Tuning an antibody Fv against a LuxR-type protein

The target is an HTH luxR-type domain-containing protein from Actinomycetota, possibly a single domain of it: MLERGVPHPTSSQRQQEIRKAFDALTPRQREICALISEGLINEEIANQLTVEPASVKRAVTRILATLGLRNRTQIAIGWFKAGM

The starting antibody Fv, with its heavy chain (HC) and light chain (LC) each numbered sequentially, is: VH: EVQLQESGPSLVKPSQTLSLTCSVTGDSITKYSISWIRKFPGNKLEYMGYIGIDGLIYYHPSLKSRISITRDTSKNQHYLQLSSVTTEDTATYYCANGDIEYWGEGTLVTVSA VL: DIVLTQSPATLSVTPGDSVSLSCRASQSVKDDLHWYQQKSHESPRLLIKYASELHSGIPSRFSGSGSGTDFTLSINSVETEDFGMYFCQQSYSQTPTFGGGTKLEIK

All structures and binding changes described here are computer predictions, not laboratory measurements.

The first step combines HC D54P/LC K49L. HC Asp54, in CDR-H2, sits near the target's Glu31, which shares its negative charge, while the framework residue LC Lys49 only grazes the target's Glu52 and Ser55. The calculation strongly disfavors the pair, and the starting design remains the parent sequence. The variant has no reliable placement on the target. Proline may distort the loop, or the lysine's charge may be missed, but the two effects cannot be separated.

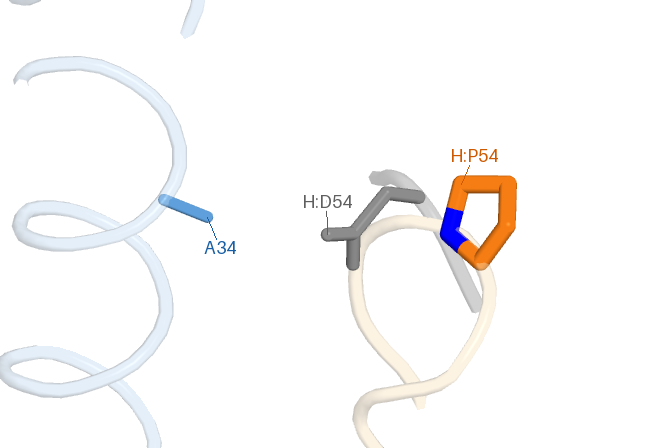
HC D54P near target Ala34, with the variant laid onto the earlier design's pose, the old side chain in gray, the new one in orange and the target's residues in blue. The close-ups each come from a single predicted structure, whose polar contacts are dashed; only those that persist from model to model count as bonds in the text.

Next comes HC L56D, at a CDR-H2 leucine that rests against the target's Arg30. This replacement is predicted to weaken binding greatly and is dropped. No trustworthy complex emerges. An aspartate might seem a natural partner for arginine, but it removes a nonpolar surface and adds negative charge near HC Asp54 and target Glu31, which probably outweighs any attraction.

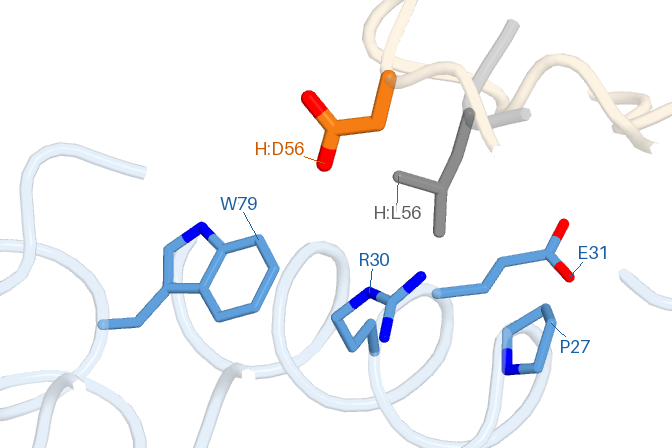
HC L56D with target Pro27, Arg30, Glu31 and Trp79.

Step three, LC Q94S, is in CDR-L3. The glutamine hydrogen bonds to the backbone of target Asp23 and Leu25 and also leans on Leu25. The calculation favors the replacement, and this variant becomes the parent sequence. LC Ser94 lies against target Ala24 instead. Since the design improves despite giving up the glutamine's hydrogen bonds, a smaller side chain may simply let the loop settle more comfortably against the end of this target helix.

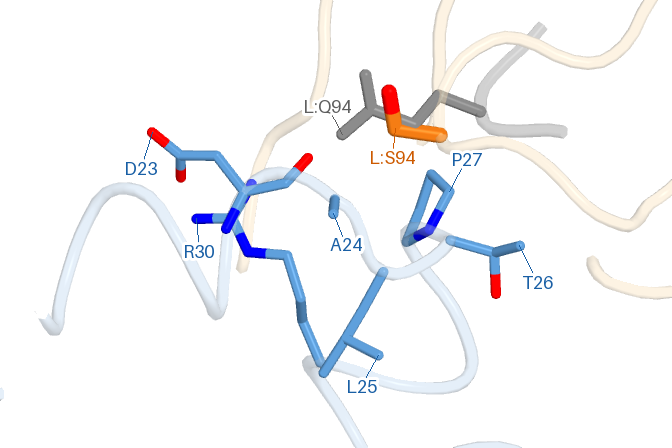
LC Q94S with target Asp23, Ala24, Leu25, Thr26, Pro27 and Arg30.

The fourth step is HC I53L/D54L, in CDR-H2. HC Ile53 makes a hydrogen bond involving backbone to target Glu31 and nestles against target Gln48 and Leu49, while HC Asp54 still faces the like charge of Glu31. Predicted binding is far weaker, so neither replacement is kept. The model cannot place this variant with confidence. Leucine branches at a different carbon from isoleucine and may fit poorly at 53, and at 54 it offers no polar group to the glutamate. Either could be responsible.

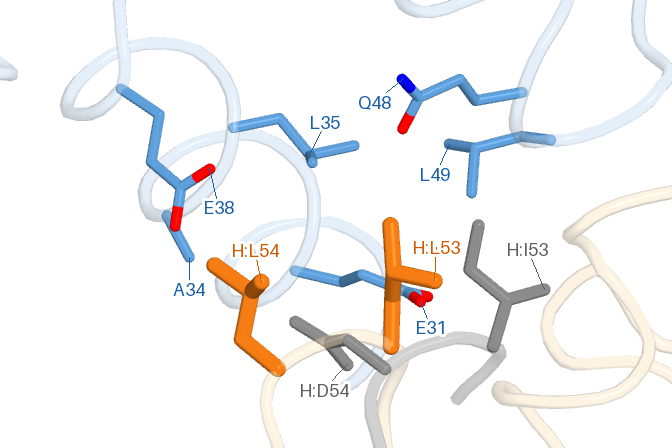
HC I53L/D54L with target Glu31, Ala34, Leu35, Glu38, Gln48 and Leu49.

LC S91D then changes a CDR-L3 serine that makes only glancing contact with target Thr26. It is predicted to strengthen binding and joins the parent sequence. LC Asp91 itself just brushes target Thr26 and Gln29, and the clearer changes are elsewhere. LC Ser94 gains a backbone-to-backbone hydrogen bond with target Ala24, and LC Pro96 meets target Pro27, although HC Leu56 loses its contact with target Arg30. The benefit may therefore be indirect, coming from a better-seated CDR-L3.

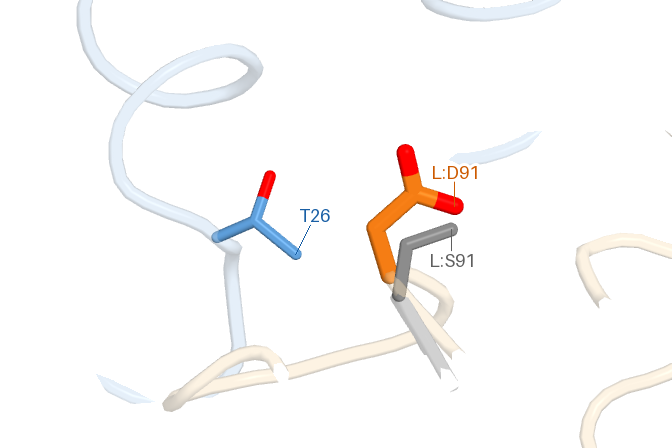
LC S91D with target Thr26.

Step six tries LC S94N, at the serine whose backbone now bonds to that of target Ala24. The calculation comes out heavily against it, and serine stays. The asparagine variant yields no dependable binding mode. Both amide side chains tried here, glutamine and asparagine, do worse than serine, which suggests there is little room beside the target's backbone. Size cannot be the whole story, because the longer glutamine did allow a defined complex.

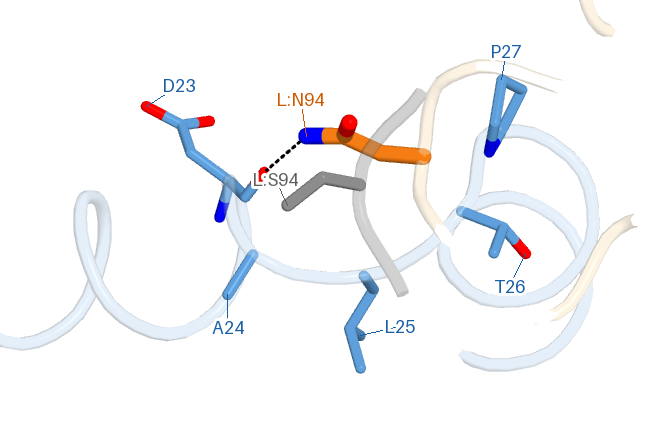
LC S94N with target Asp23, Ala24, Leu25, Thr26 and Pro27.

In step seven, LC D32A replaces a CDR-L1 aspartate that forms a salt bridge with target Arg62. Binding is predicted to weaken sharply, and the replacement is discarded. LC Ala32 hardly reaches the arginine, and LC Lys30 loses its contact with it too. The carboxylate probably does double duty, pairing with the positive charge and holding the long, flexible arginine where neighboring binder residues can lie against it.

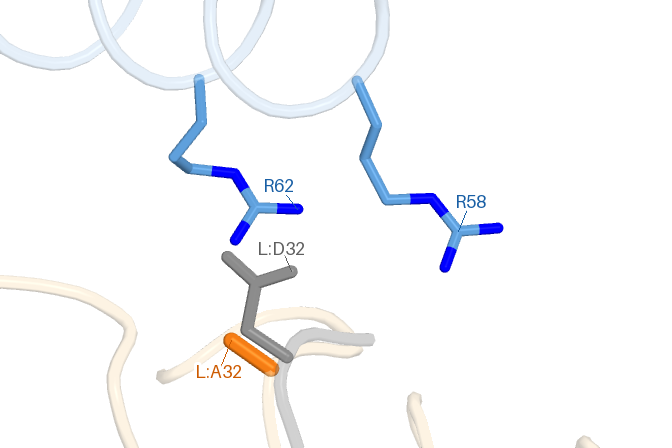
LC D32A with target Arg58 and Arg62.

The eighth step pairs HC S33Q/LC Y50Q. HC Ser33, in CDR-H1, hydrogen bonds to target Arg28 and Glu31, and LC Tyr50, in CDR-L2, lies against target Arg58. Together the replacements are strongly disfavored by the calculation, leaving the parent sequence unchanged. The variant's position on the target is too uncertain to read contacts from. Glutamine may be too long for the serine's spot, and it lacks the tyrosine's broad ring, but this step cannot apportion the loss.

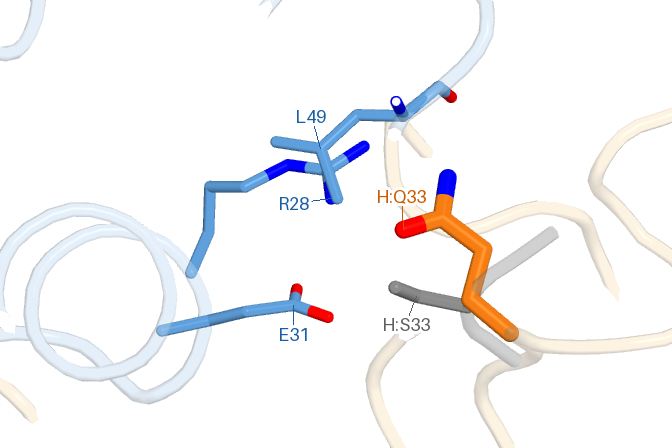
HC S33Q with target Arg28, Glu31 and Leu49, the variant laid onto the earlier design's pose.

Step nine makes a single replacement, LC Y50L, at that same tyrosine beside target Arg58. It too is predicted to weaken binding severely and is set aside. Again there is no convincing complex, and this time the change at LC position 50 is enough to cause the loss. Aromatic rings make good partners for arginine's flat, charged end, so the likely lesson is that a merely hydrophobic side chain cannot stand in for the ring.

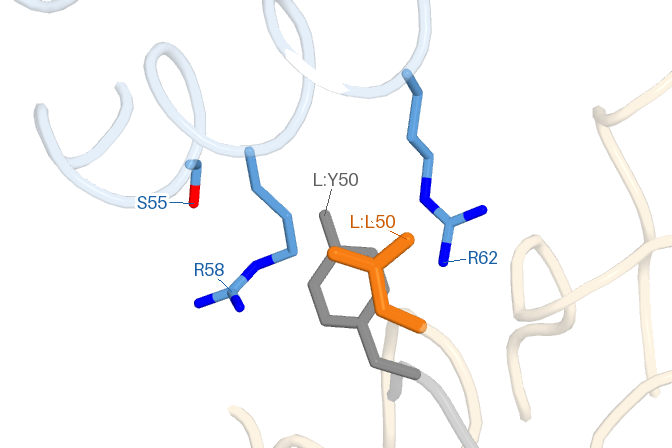
LC Y50L with target Ser55, Arg58 and Arg62.

Step ten is HC D54T/LC S93R. In the current parent sequence, HC Asp54 is close to the negative charges of target Glu31 and Glu38, while LC Ser93, in CDR-L3, skims target Ala24 and Thr26. The combination is favored by the calculation, and both replacements are carried forward. HC Thr54 now hydrogen bonds to target Glu31, through backbone as well as side chain, and fits against Glu31 and Leu35. HC Leu56 regains its contact with target Arg30, whereas LC Arg93 has only marginal contact with target Ala24, Thr26 and Thr66.

Threonine plausibly turns a repulsion into an attraction, offering a hydroxyl to the glutamate and a methyl group to the nonpolar surface nearby. Proline and leucine, tried earlier alongside other replacements, also remove the charge but have no hydroxyl. The contacts point to HC Thr54 as the main contributor, though neither replacement is tested alone.

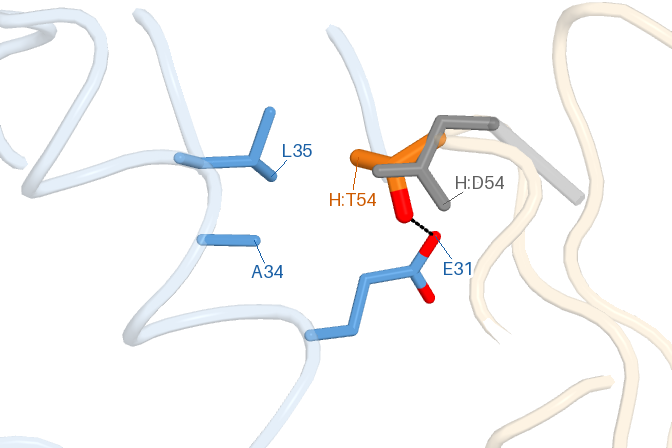
HC D54T with target Glu31, Ala34 and Leu35.

HC Y58S follows, at a CDR-H2 tyrosine that covers target Pro27 and Arg30. Predicted binding is about the same, and the parent sequence is retained. HC Ser58 still touches Pro27 and now hydrogen bonds to Arg30, and HC Leu56 picks up contact with target Glu31. Against that, HC Thr54 loses a hydrogen bond to Glu31, and HC Lys31 and Tyr32 let go of target Thr50. The gains and losses appear to cancel.

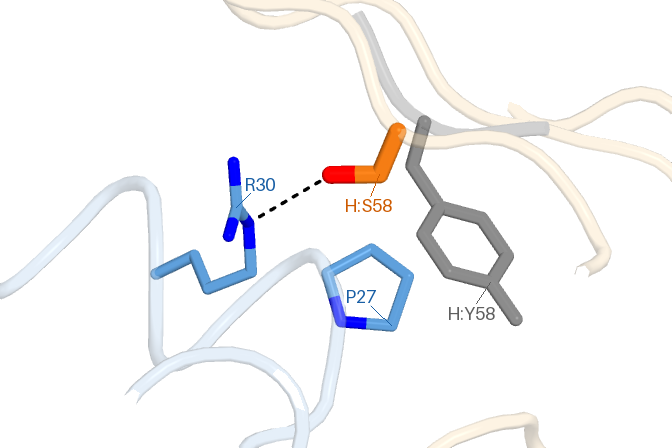
HC Y58S with target Pro27 and Arg30.

Step twelve, HC I29H, alters a CDR-H1 residue with no consistent contact with the target. The calculation is essentially indifferent, and the replacement is not adopted. The histidine makes no steady contact either. HC Lys31 and Tyr32 again lose their hold on target Thr50 at no evident cost, which suggests that this edge of the interface contributes little.

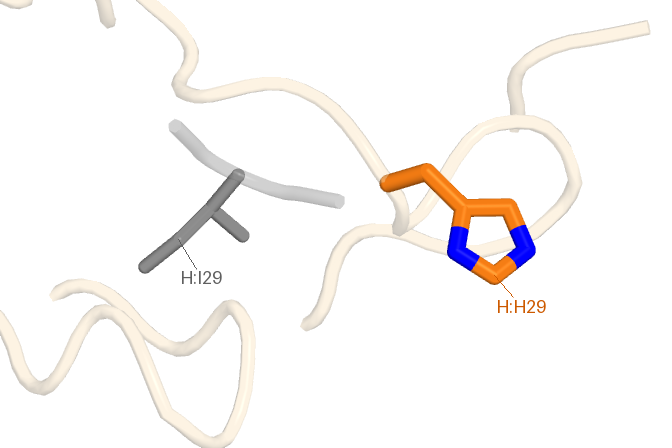
HC I29H, with the old binder laid onto the new pose and no target residue close enough to be drawn.

With LC K30L, the residue in question is a CDR-L1 lysine lying alongside target Arg62. There is no appreciable change in predicted binding, so lysine remains. Leucine makes the same kind of contact with the arginine, while the HC contacts with target Thr50 drop away once more. What this position supplies is probably its hydrocarbon surface, with the charge mattering little.

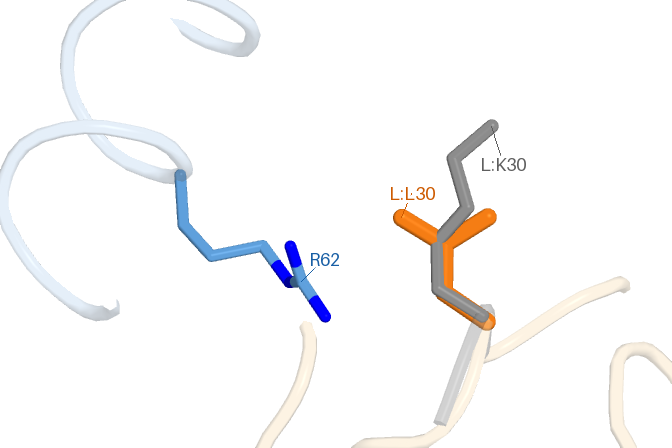
LC K30L with target Arg62.

Step fourteen, LC Y92F, removes the hydroxyl from a CDR-L3 tyrosine that also flanks target Arg62. The calculation rates the variant level with the parent sequence, which stands. Phenylalanine keeps the contact with the arginine, so the hydroxyl appears dispensable.

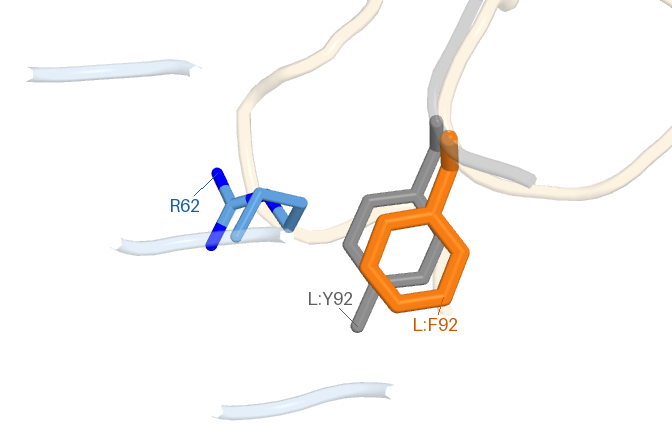
LC Y92F with target Arg62.

Step fifteen combines HC S33H/LC D31E. HC Ser33 hydrogen bonds to target Arg28 and Glu31, and LC Asp31, in CDR-L1, forms salt bridges with target Arg58 and Arg62. The pair is predicted to weaken binding substantially and is rejected. HC His33 keeps a hydrogen bond to Arg28 and touches target Leu49, but no longer bonds to the target's Glu31. HC Tyr50 loses both its hydrogen bond and its packing with Arg28. On the other chain, LC Glu31 pairs with Arg62 but not Arg58. Each larger side chain seems to upset a closely spaced polar network, and either or both could account for the result.

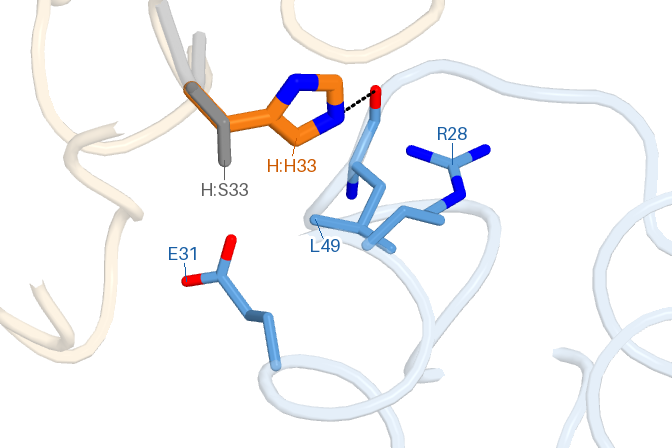
HC S33H with target Arg28, Glu31 and Leu49.

The sixteenth step joins HC Y58S/LC Y92F, replacing the tyrosine against target Pro27 and Arg30 and the one against target Arg62. The calculation finds little to choose between this variant and the parent sequence, and neither replacement is kept. HC Ser58 again touches Pro27 and bonds to Arg30. LC Phe92 stays against Arg62 and adds a backbone hydrogen bond with target Gln29, and HC Leu56 reaches target Glu31. Meanwhile, HC Thr54 loses packing and a hydrogen bond with Glu31, and HC Lys31 loses its bond to target Thr50. As with HC Y58S alone, contacts seem to be traded without net gain.

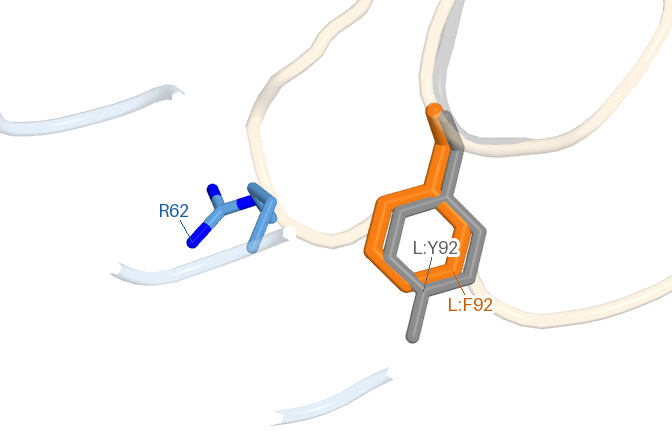
LC Y92F with target Arg62.

Step seventeen is HC Y58F, again at the tyrosine over target Pro27 and Arg30. It leaves predicted binding much as it was and is not taken up. The phenylalanine ring preserves both contacts. Given that serine is tolerated too, neither the tyrosine's hydroxyl nor its ring looks essential here.

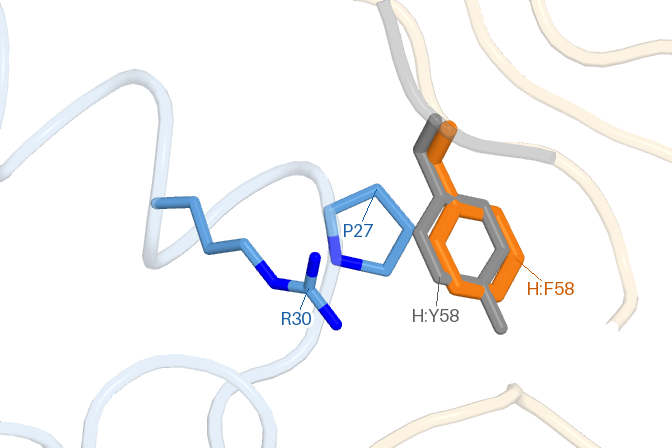
HC Y58F with target Pro27 and Arg30.

The best design overall is the one from step ten, carrying HC D54T and LC S91D/S93R/Q94S. The calculation favors it over the start by a wide margin and models its interface with confidence. Its sequence is: VH: EVQLQESGPSLVKPSQTLSLTCSVTGDSITKYSISWIRKFPGNKLEYMGYIGITGLIYYHPSLKSRISITRDTSKNQHYLQLSSVTTEDTATYYCANGDIEYWGEGTLVTVSA VL: DIVLTQSPATLSVTPGDSVSLSCRASQSVKDDLHWYQQKSHESPRLLIKYASELHSGIPSRFSGSGSGTDFTLSINSVETEDFGMYFCQQDYRSTPTFGGGTKLEIK

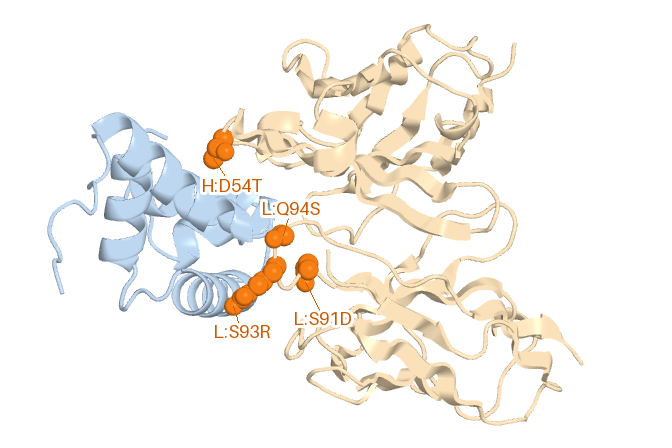
The whole final complex, with the target in pale blue, the binder in pale orange and the side chains that differ from the start as orange spheres.

The predictions favor a binder that meets each of this target's charged patches on its own terms. Target Arg58 and Arg62 call for acids and an aromatic ring, with LC Asp32 and LC Tyr50 the best-supported requirements and LC Asp31 and Glu53 adding salt bridges. Around target Arg28 and Glu31, the favored design uses hydroxyl-bearing residues at HC Ser33, Tyr50 and Thr54, with HC Asp99 pairing with the arginine. Nonpolar HC Ile53 and Leu56 flank this network, the first against target Gln48 and Leu49 and the second against target Arg30 and Trp79. Near target Asp23 to Pro27, the preference is for a small serine at LC 94, supported by aspartate at LC 91.

The calculations argue against negative charge at HC 56, amide side chains at LC 94, and removing the acid at LC 32 or the ring at LC 50. With less certainty, because these were changed in pairs, they also discourage aspartate, proline or leucine at HC 54, larger residues at HC 33 or LC 31, and leucine at HC 53. HC 29 and 58 and LC 30 and 92 accept the replacements tried, with no predicted gain in binding.